Side-chain swaps in a minibinder against a DUF72 protein

The target is a DUF72 domain-containing protein from Planctomycetota.

Target sequence: MRIFKERIKDIPLVMEFRNYYWHNERGLSFLKENNIGYCIVDEPKLKGLMPYNPTTTTGLGYFRFHGRNPNWFHASVAERYDYLYAPDELKSFVPDIKKISGTISKTLVMFNNCHAGKSVKNAIEMLKLIKE

Starting binder: MSLSPDDLPPVIIVQIGDPDEPPGPPDVSEDALYEFLRAVARRARRDPRRQYRNERPGDPAGLRPVPPPAGPAWIELRR

Folding the sequences together gives this model.
Amino acid sequence: MRIFKERIKDIPLVMEFRNYYWHNERGLSFLKENNIGYCIVDEPKLKGLMPYNPTTTTGLGYFRFHGRNPNWFHASVAERYDYLYAPDELKSFVPDIKKISGTISKTLVMFNNCHAGKSVKNAIEMLKLIKE
Amino acid sequence: MSLSPDDLPPVIIVQIGDPDEPPGPPDVSEDALYEFLRAVARRARRDPRRQYRNERPGDPAGLRPVPPPAGPAWIELRR
């Protein structure tokens, strides 16, 4: 019984809102009250998409980088996430990542721009920038 | 710190809304909408698959498991 309870308790839950409708104080308060992590997204600044808001609602920080393809709504799935972050773009996130990871116990940084190895390339570059 | 392109992160992530279209607000009261989110969280926690999507805000039956993107890359930082 103890092992079963610990396994259920140990898997954190995070919500990723994909629509600007959820960008408000009530949404953040709901996540905090229910012990649900907030997914910090980076995606194109297009109407209806969730804006970048580097905050946390639990002891788990969670960043998800979707790329910034300006043709998002007219692209196939493969094309939508076909984006390579430039070094200056990655560097611009480092202060937020350091601030969050320095104040809470665990931070995950996920790259979803998974075309032709770009997500892996950007993750390696980001890790180097964080360690500088 | 770790980089694990072939592993899933140790997190249940639930996506709310459709990434292909920016839908308007659901046609339900705001209180009902947050009760919907609570129901979704309970369902995901009972069946802890690593990624879910709910494309029908206001309807918990629209929660479905989805595959993560092929070869995700992620970094874990600990304080």

All structures and outcomes described here are model predictions, and none comes from an experiment.

Step 1. Swapping L37K, R38I, A41S and L77M into the starting binder, our first baseline, is predicted to weaken binding. Helix residue L37 sits against the target's M15, F17, W22 and F30, whereas lysine leaves that hydrophobic patch, probably because its charge suits it poorly. I38 also gives up target F30 and N34. In the binder's last strand, M77 adds target I97, but the set is discarded.

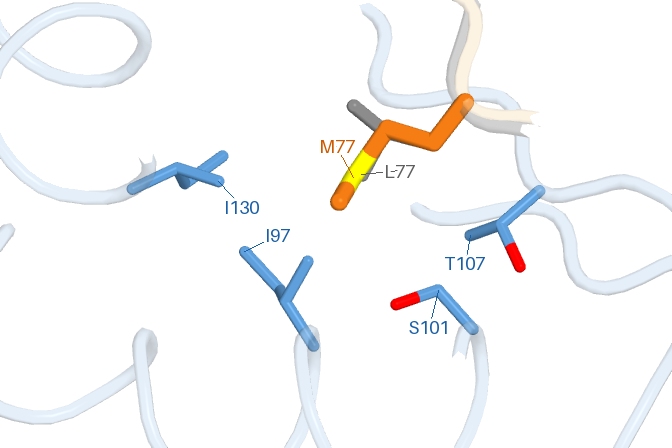
L77M beside target I97, S101 and I130, with the old side chain gray, the new one orange and target residues blue. In every panel, a dashed line is a polar contact in that particular model; the text follows the consensus of the predictions, so the two can differ.

Step 2. R45M, P57K, L77K and R78Q also lower predicted affinity. The helix loses the hydrogen bonds from R45 to the backbone of target N34 and N35, which methionine cannot donate. K77 keeps its strand pairing but brings a charge beside the target's nonpolar I130. Either could be costly, while position 57 has no lasting contact before or after.

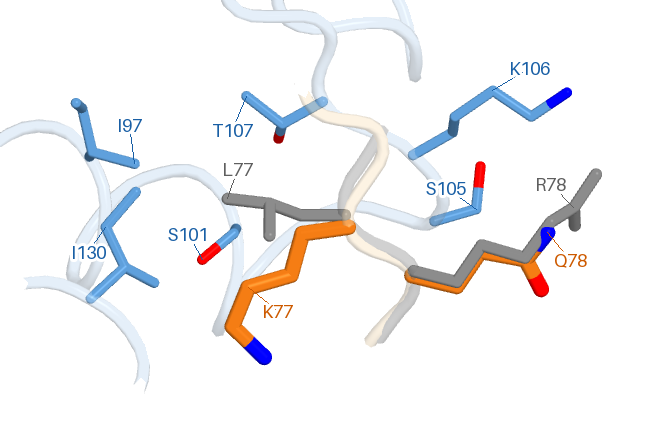
L77K and R78Q with target S101, S105, K106 and I130.

Step 3. With V14F, R38K and A73S, binding is expected to weaken. F14 adds packing against target L13 and M15, but K38 lacks arginine's hydrogen bond to target N34. S73 stays paired with target F111 while losing target V120, which hints that this strand position prefers a nonpolar side chain.

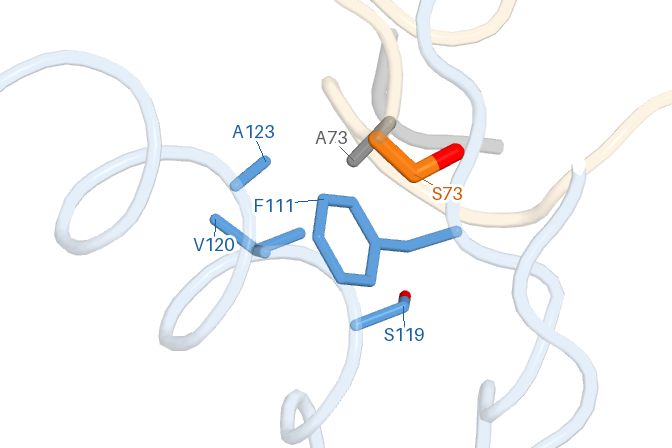
A73S near target F111, S119 and V120.

Step 4. Y34F, R45K, I75T and E76Q are predicted to weaken binding. Without the hydroxyl, F34 cannot hydrogen bond to the backbone of target G27, and it loses target W22 too. K45 drops arginine's bonds to the target backbone, and the smaller, polar T75 no longer meets target A123, M126 and L127. With so many losses, no single swap can be blamed.

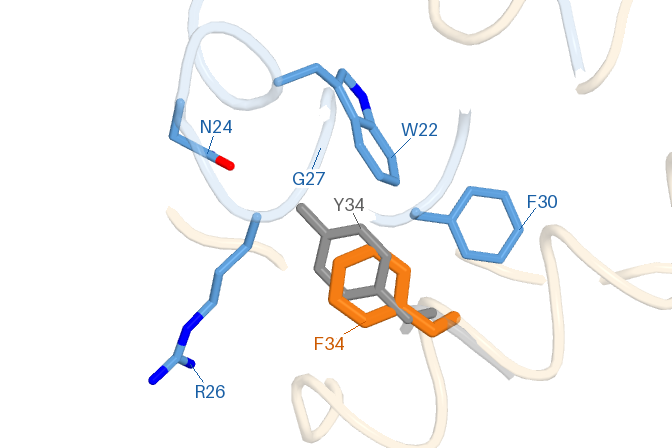
Y34F among target W22, R26, G27 and F30.

Step 5. Combining V11K, L33H and L77Y weakens predicted binding sharply. Loop residue V11 rests on target V14, L60 and L108. Lysine keeps only the last of these and lands near target K106, where the like charges may repel. H33 loses target Y21, while Y77 keeps leucine's partners, so the contacts reveal no cost for its bulk.

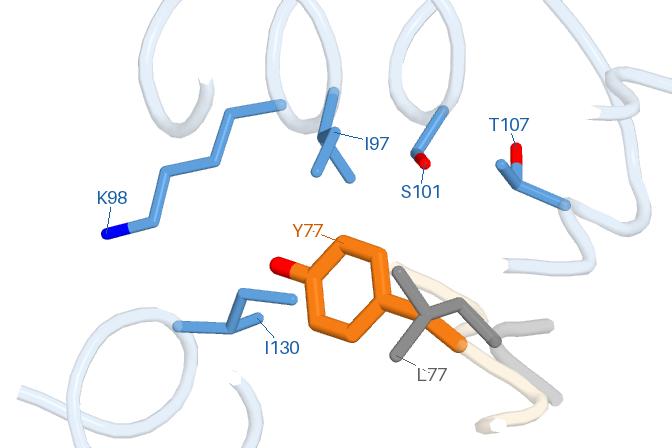
L77Y alongside target I97, K98, S101 and I130.

Step 6. Next come Q15H, R38Y, G71L and R79Y, and modelled binding weakens. The terminal R79 lies along target G102 through S105 and hydrogen bonds to the backbone of G102. Tyrosine keeps the backbone pairing with S105 but packs only against target S101, plausibly loosening the strand's end. Y38 loses a hydrogen bond to target N34, whereas H15 preserves one to target E16.

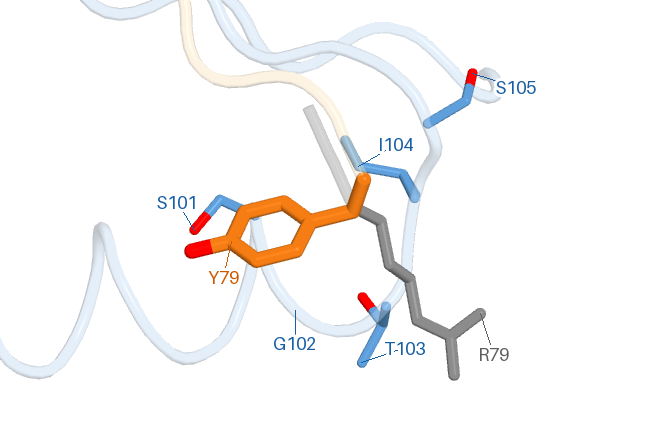
R79Y next to target S101 through S105.

Step 7. P10V, L33I and Y34F give a weaker predicted binder. V10 picks up target I11, and I33 retains target Y21 and W22. F34 again loses target W22 and the bond to G27, making the missing hydroxyl a reasonable suspect, although the binder's V11 also slips off target L108.

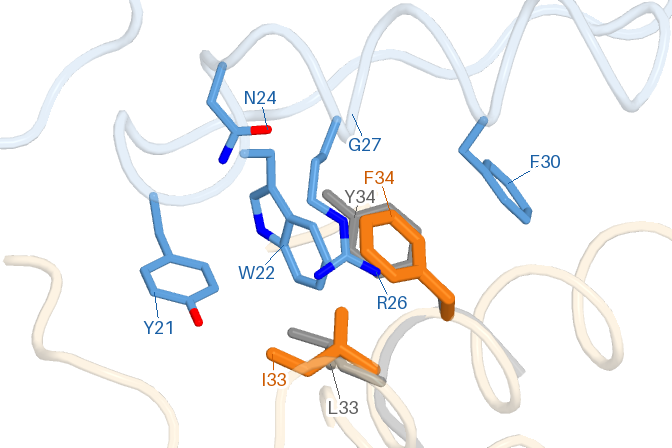
Y34F and L33I with target Y21, W22, G27 and F30.

Step 8. P26V, L33Q and I75L leave predicted binding about the same. V26 lets go of target Y21, while Q33 gains a hydrogen bond to it. L75 keeps its backbone pairing and its packing against target M126 and L127, suggesting that another aliphatic residue can serve here. Gains and losses may cancel, and the starting design remains the baseline.

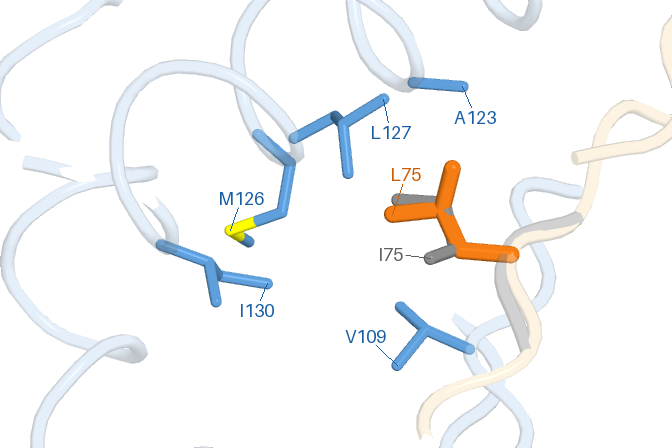
I75L beside target V109, A123, M126 and L127.

Step 9. After P22M, L37M, R45K and P69R, computed affinity falls. The two loop prolines rest on target F73 and N112 respectively, and their replacements only graze those residues. M37 holds most of the hydrophobic patch but loses target M15. K45 again fails to bond to target N34 and N35, so positive charge alone seems not to reproduce arginine's role.

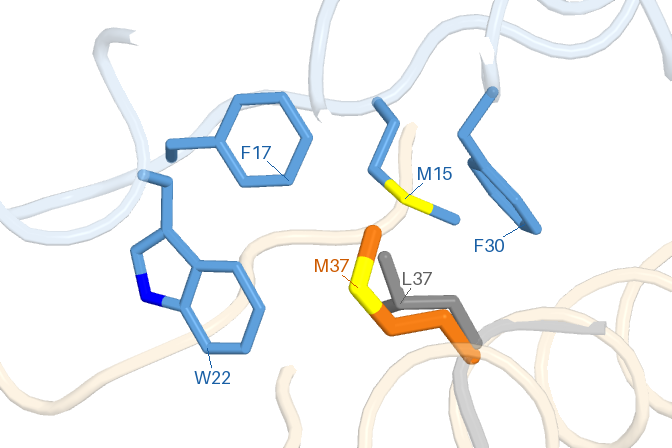
L37M facing target M15, F17, W22 and F30.

Step 10. The set E30Y, A41L and E76R is predicted to weaken binding. Y30 spreads over target W22, R26, G27 and F30 but gives up glutamate's salt bridge to R26. R76 places a positive charge beside target K106. The wider packing may not make up for poorer charge matching at both sites.

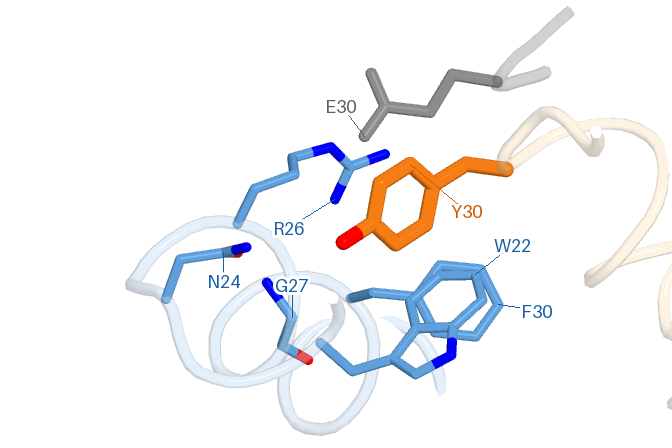
E30Y near target W22, R26, G27 and F30, with the old binder laid onto the new pose.

Step 11. V11L, P48F and E76I reduce expected affinity. Though still hydrophobic, L11 leaves target V14, L60 and L108 for P12, so shape may matter in this loop. I76 loses target K106, a natural partner for glutamate. F48 reaches target I8 and I11 without rescuing the combination.

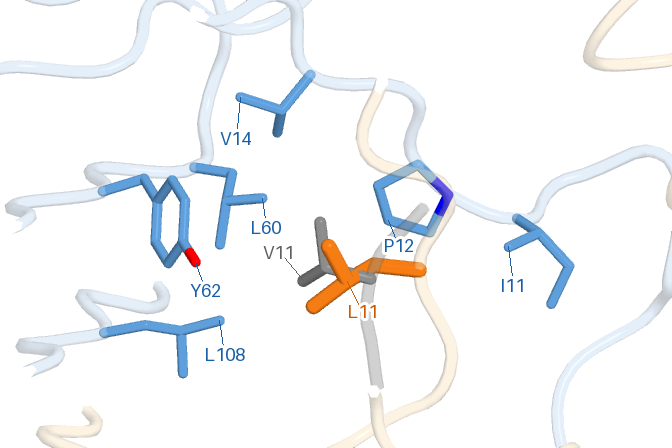
V11L with target P12, V14, L60 and L108.

Step 12. P5V, G17D, L77I and R78E are predicted to strengthen binding. V5 settles onto target V120, and D17 supplies a side chain that meets target N19 and hydrogen bonds to W22. I77 keeps leucine's contacts, while E78 lies against target K106, removing a close pairing of like charges. Added contacts and charge relief are both plausible causes, and they cannot be separated here. All four swaps enter the baseline.

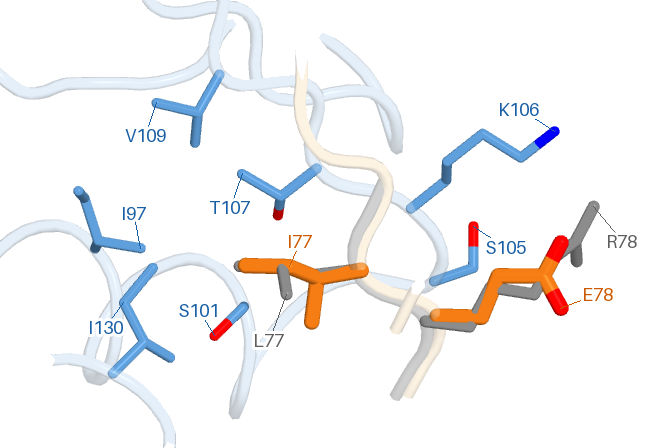
L77I and R78E beside target S101, K106, T107 and I130.

Step 13. On the updated baseline, I16L, Y34G and A41R weaken modelled binding. Glycine removes the ring that covers target W22, R26, G27 and F30, along with its hydrogen bonds to N24 and G27, and may also destabilize the helix. L16 loses a backbone bond to target R18. A new bond from R41 to target N34 apparently falls short of compensating.

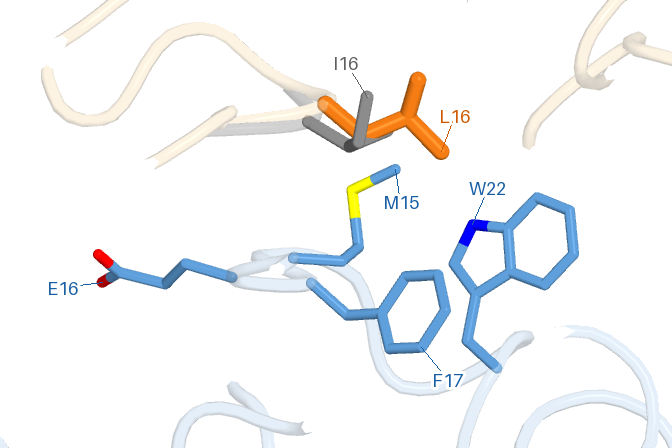
I16L among target M15, E16, F17 and W22.

Step 14. V11A, D17Q, P48I and R50E bring a large drop in predicted affinity. The shorter A11 keeps target Y62 but loses P12, and the binder's Y34 loses its bond to target N24. Yet Q17 still bonds to target W22, and positions 48 and 50 hardly engage the target. These modest contact changes do not explain the size of the drop.

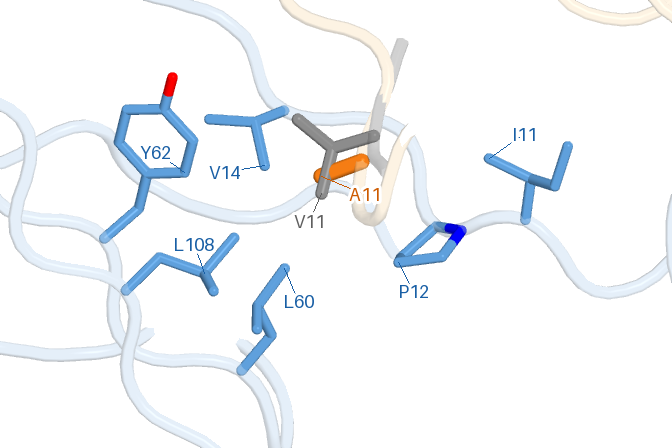
V11A near target P12, V14 and Y62.

Step 15. With P10V, Y34F, L37F and E76L, binding is predicted to weaken greatly. F34 loses target W22 and the hydrogen bonds to N24 and G27, while the bulkier F37 loses target M15. L76 cannot form the salt bridge that E76 makes with target K106 in this baseline. Removing polar anchors from helix and strand together probably contributes.

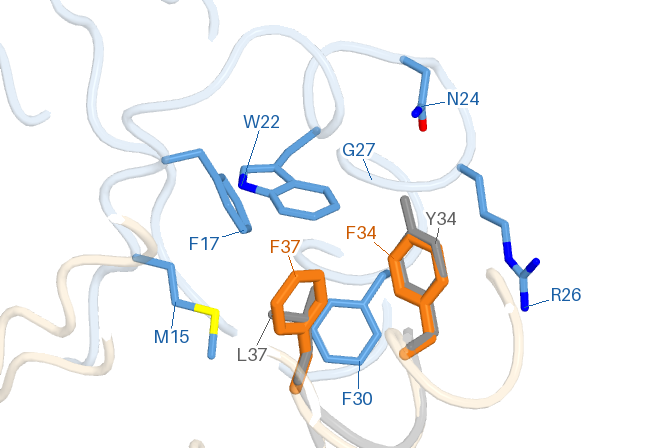
Y34F and L37F with target M15, W22, N24, G27 and F30.

Step 16. R38V, A70F, I75P and E76D weaken computed binding. Proline has no backbone NH to donate, and P75 loses both the pairing with target V109 and the packing against M126 and L127. Its neighbour D76 disengages as well, and the binder's pose shifts. A disrupted strand is the likely cause, so this says little about aspartate by itself.

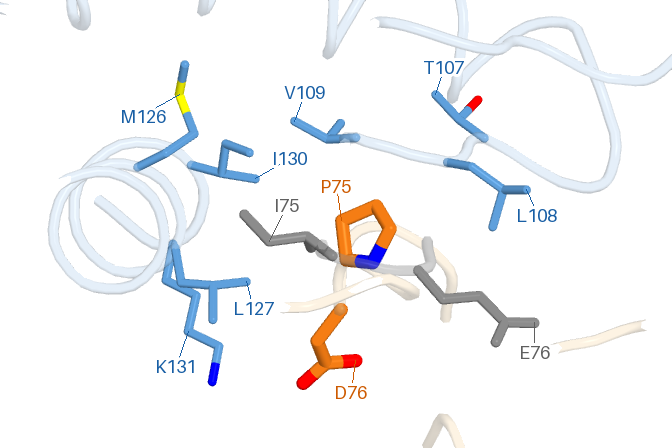
I75P and E76D along target L108, V109, M126 and L127.

Step 17. For P23Y, R50A and I77V, the prediction is much weaker binding. V77 remains paired with target T107 but, being one carbon smaller, no longer reaches target I130. Y23 trades target N19 for K47, and the salt bridge from binder D31 to target R26 disappears. The cost may be spread over strand, loop and helix.

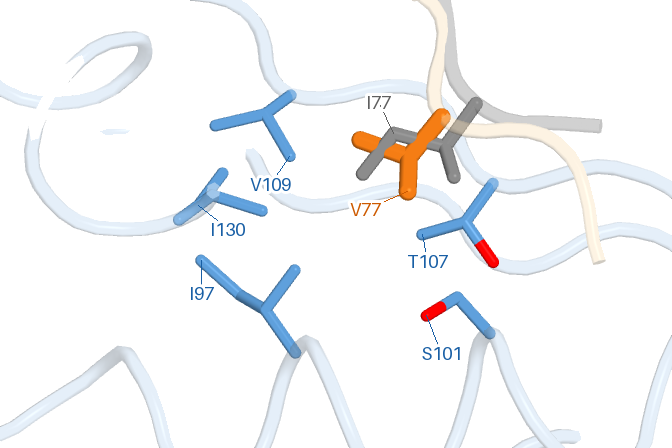
I77V beside target S101, T107 and I130.

Step 18. P22W, I75T and R79Y are expected to weaken binding. W22 of the binder meets target N19 in place of F73. T75 keeps target L127 but loses M126, and Y79 surrenders arginine's hold on target G102 through S105. Both of these swaps echo their earlier losses of packing, and the baseline from step 12 stays.

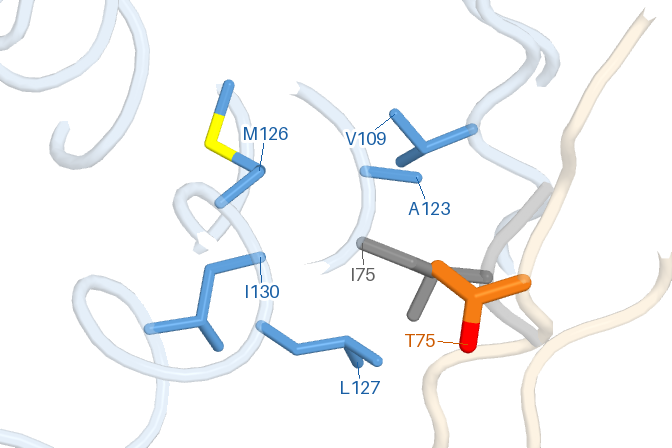
I75T with target V109, M126 and L127.

Step 19. I13L, L33A and P57V raise predicted affinity. Loop residue V57 reaches target W22, where proline had no stable contact, and the small A33 still touches target Y21 and W22. L13 keeps target V14 and R64 while losing E16 and Y62, and the backbone of binder G24 gains a bond to target N19. Better nonpolar packing around the tryptophan may explain the gain, though no swap is tested alone. All three are kept.

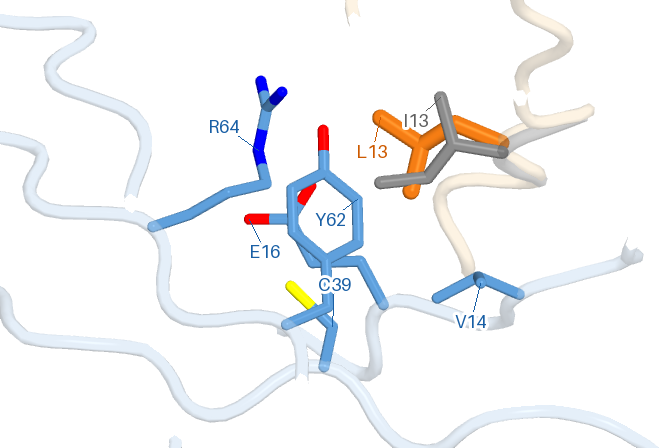
I13L near target V14, E16, Y62 and R64.

The best design is the one from step 19, carrying P5V, I13L, G17D, L33A, P57V, L77I and R78E. It is predicted to bind far more strongly than the start, with a confidently modelled interface.

Final binder: MSLSVDDLPPVILVQIDDPDEPPGPPDVSEDAAYEFLRAVARRARRDPRRQYRNERVGDPAGLRPVPPPAGPAWIEIER

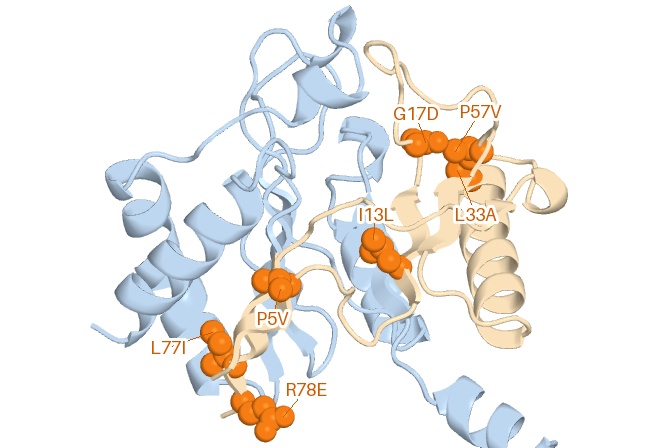
The final complex, with the target pale blue, the binder pale orange and side chains that differ from the start as orange spheres.

The predictions favor a binder that pairs two strands with this target: binder residues 12, 14 and 16 along target P12 to R18, and binder residues 73, 75, 77 and 79 along target F111 back to S105. On the latter strand they favor isoleucine or leucine at 75 and 77, glutamate at 76 and 78 beside target K106, and arginine at 79.

On the binder's helix, they favor tyrosine at 34 for its ring and hydroxyl, leucine at 37 for the hydrophobic patch, arginine at 45 for bonds to the target backbone, and acidic residues at 30 and 31 facing target R26. In the best design, binder D17, A33 and V57 all meet target W22, and valine stays at 11.

The predictions disfavor positive charge near target K106, proline or threonine at binder position 75, and trading hydrogen bonds or salt bridges for hydrophobic surface. Because every step combines swaps, these preferences are inferences, best supported where losses recur, as at binder positions 34, 45 and 76.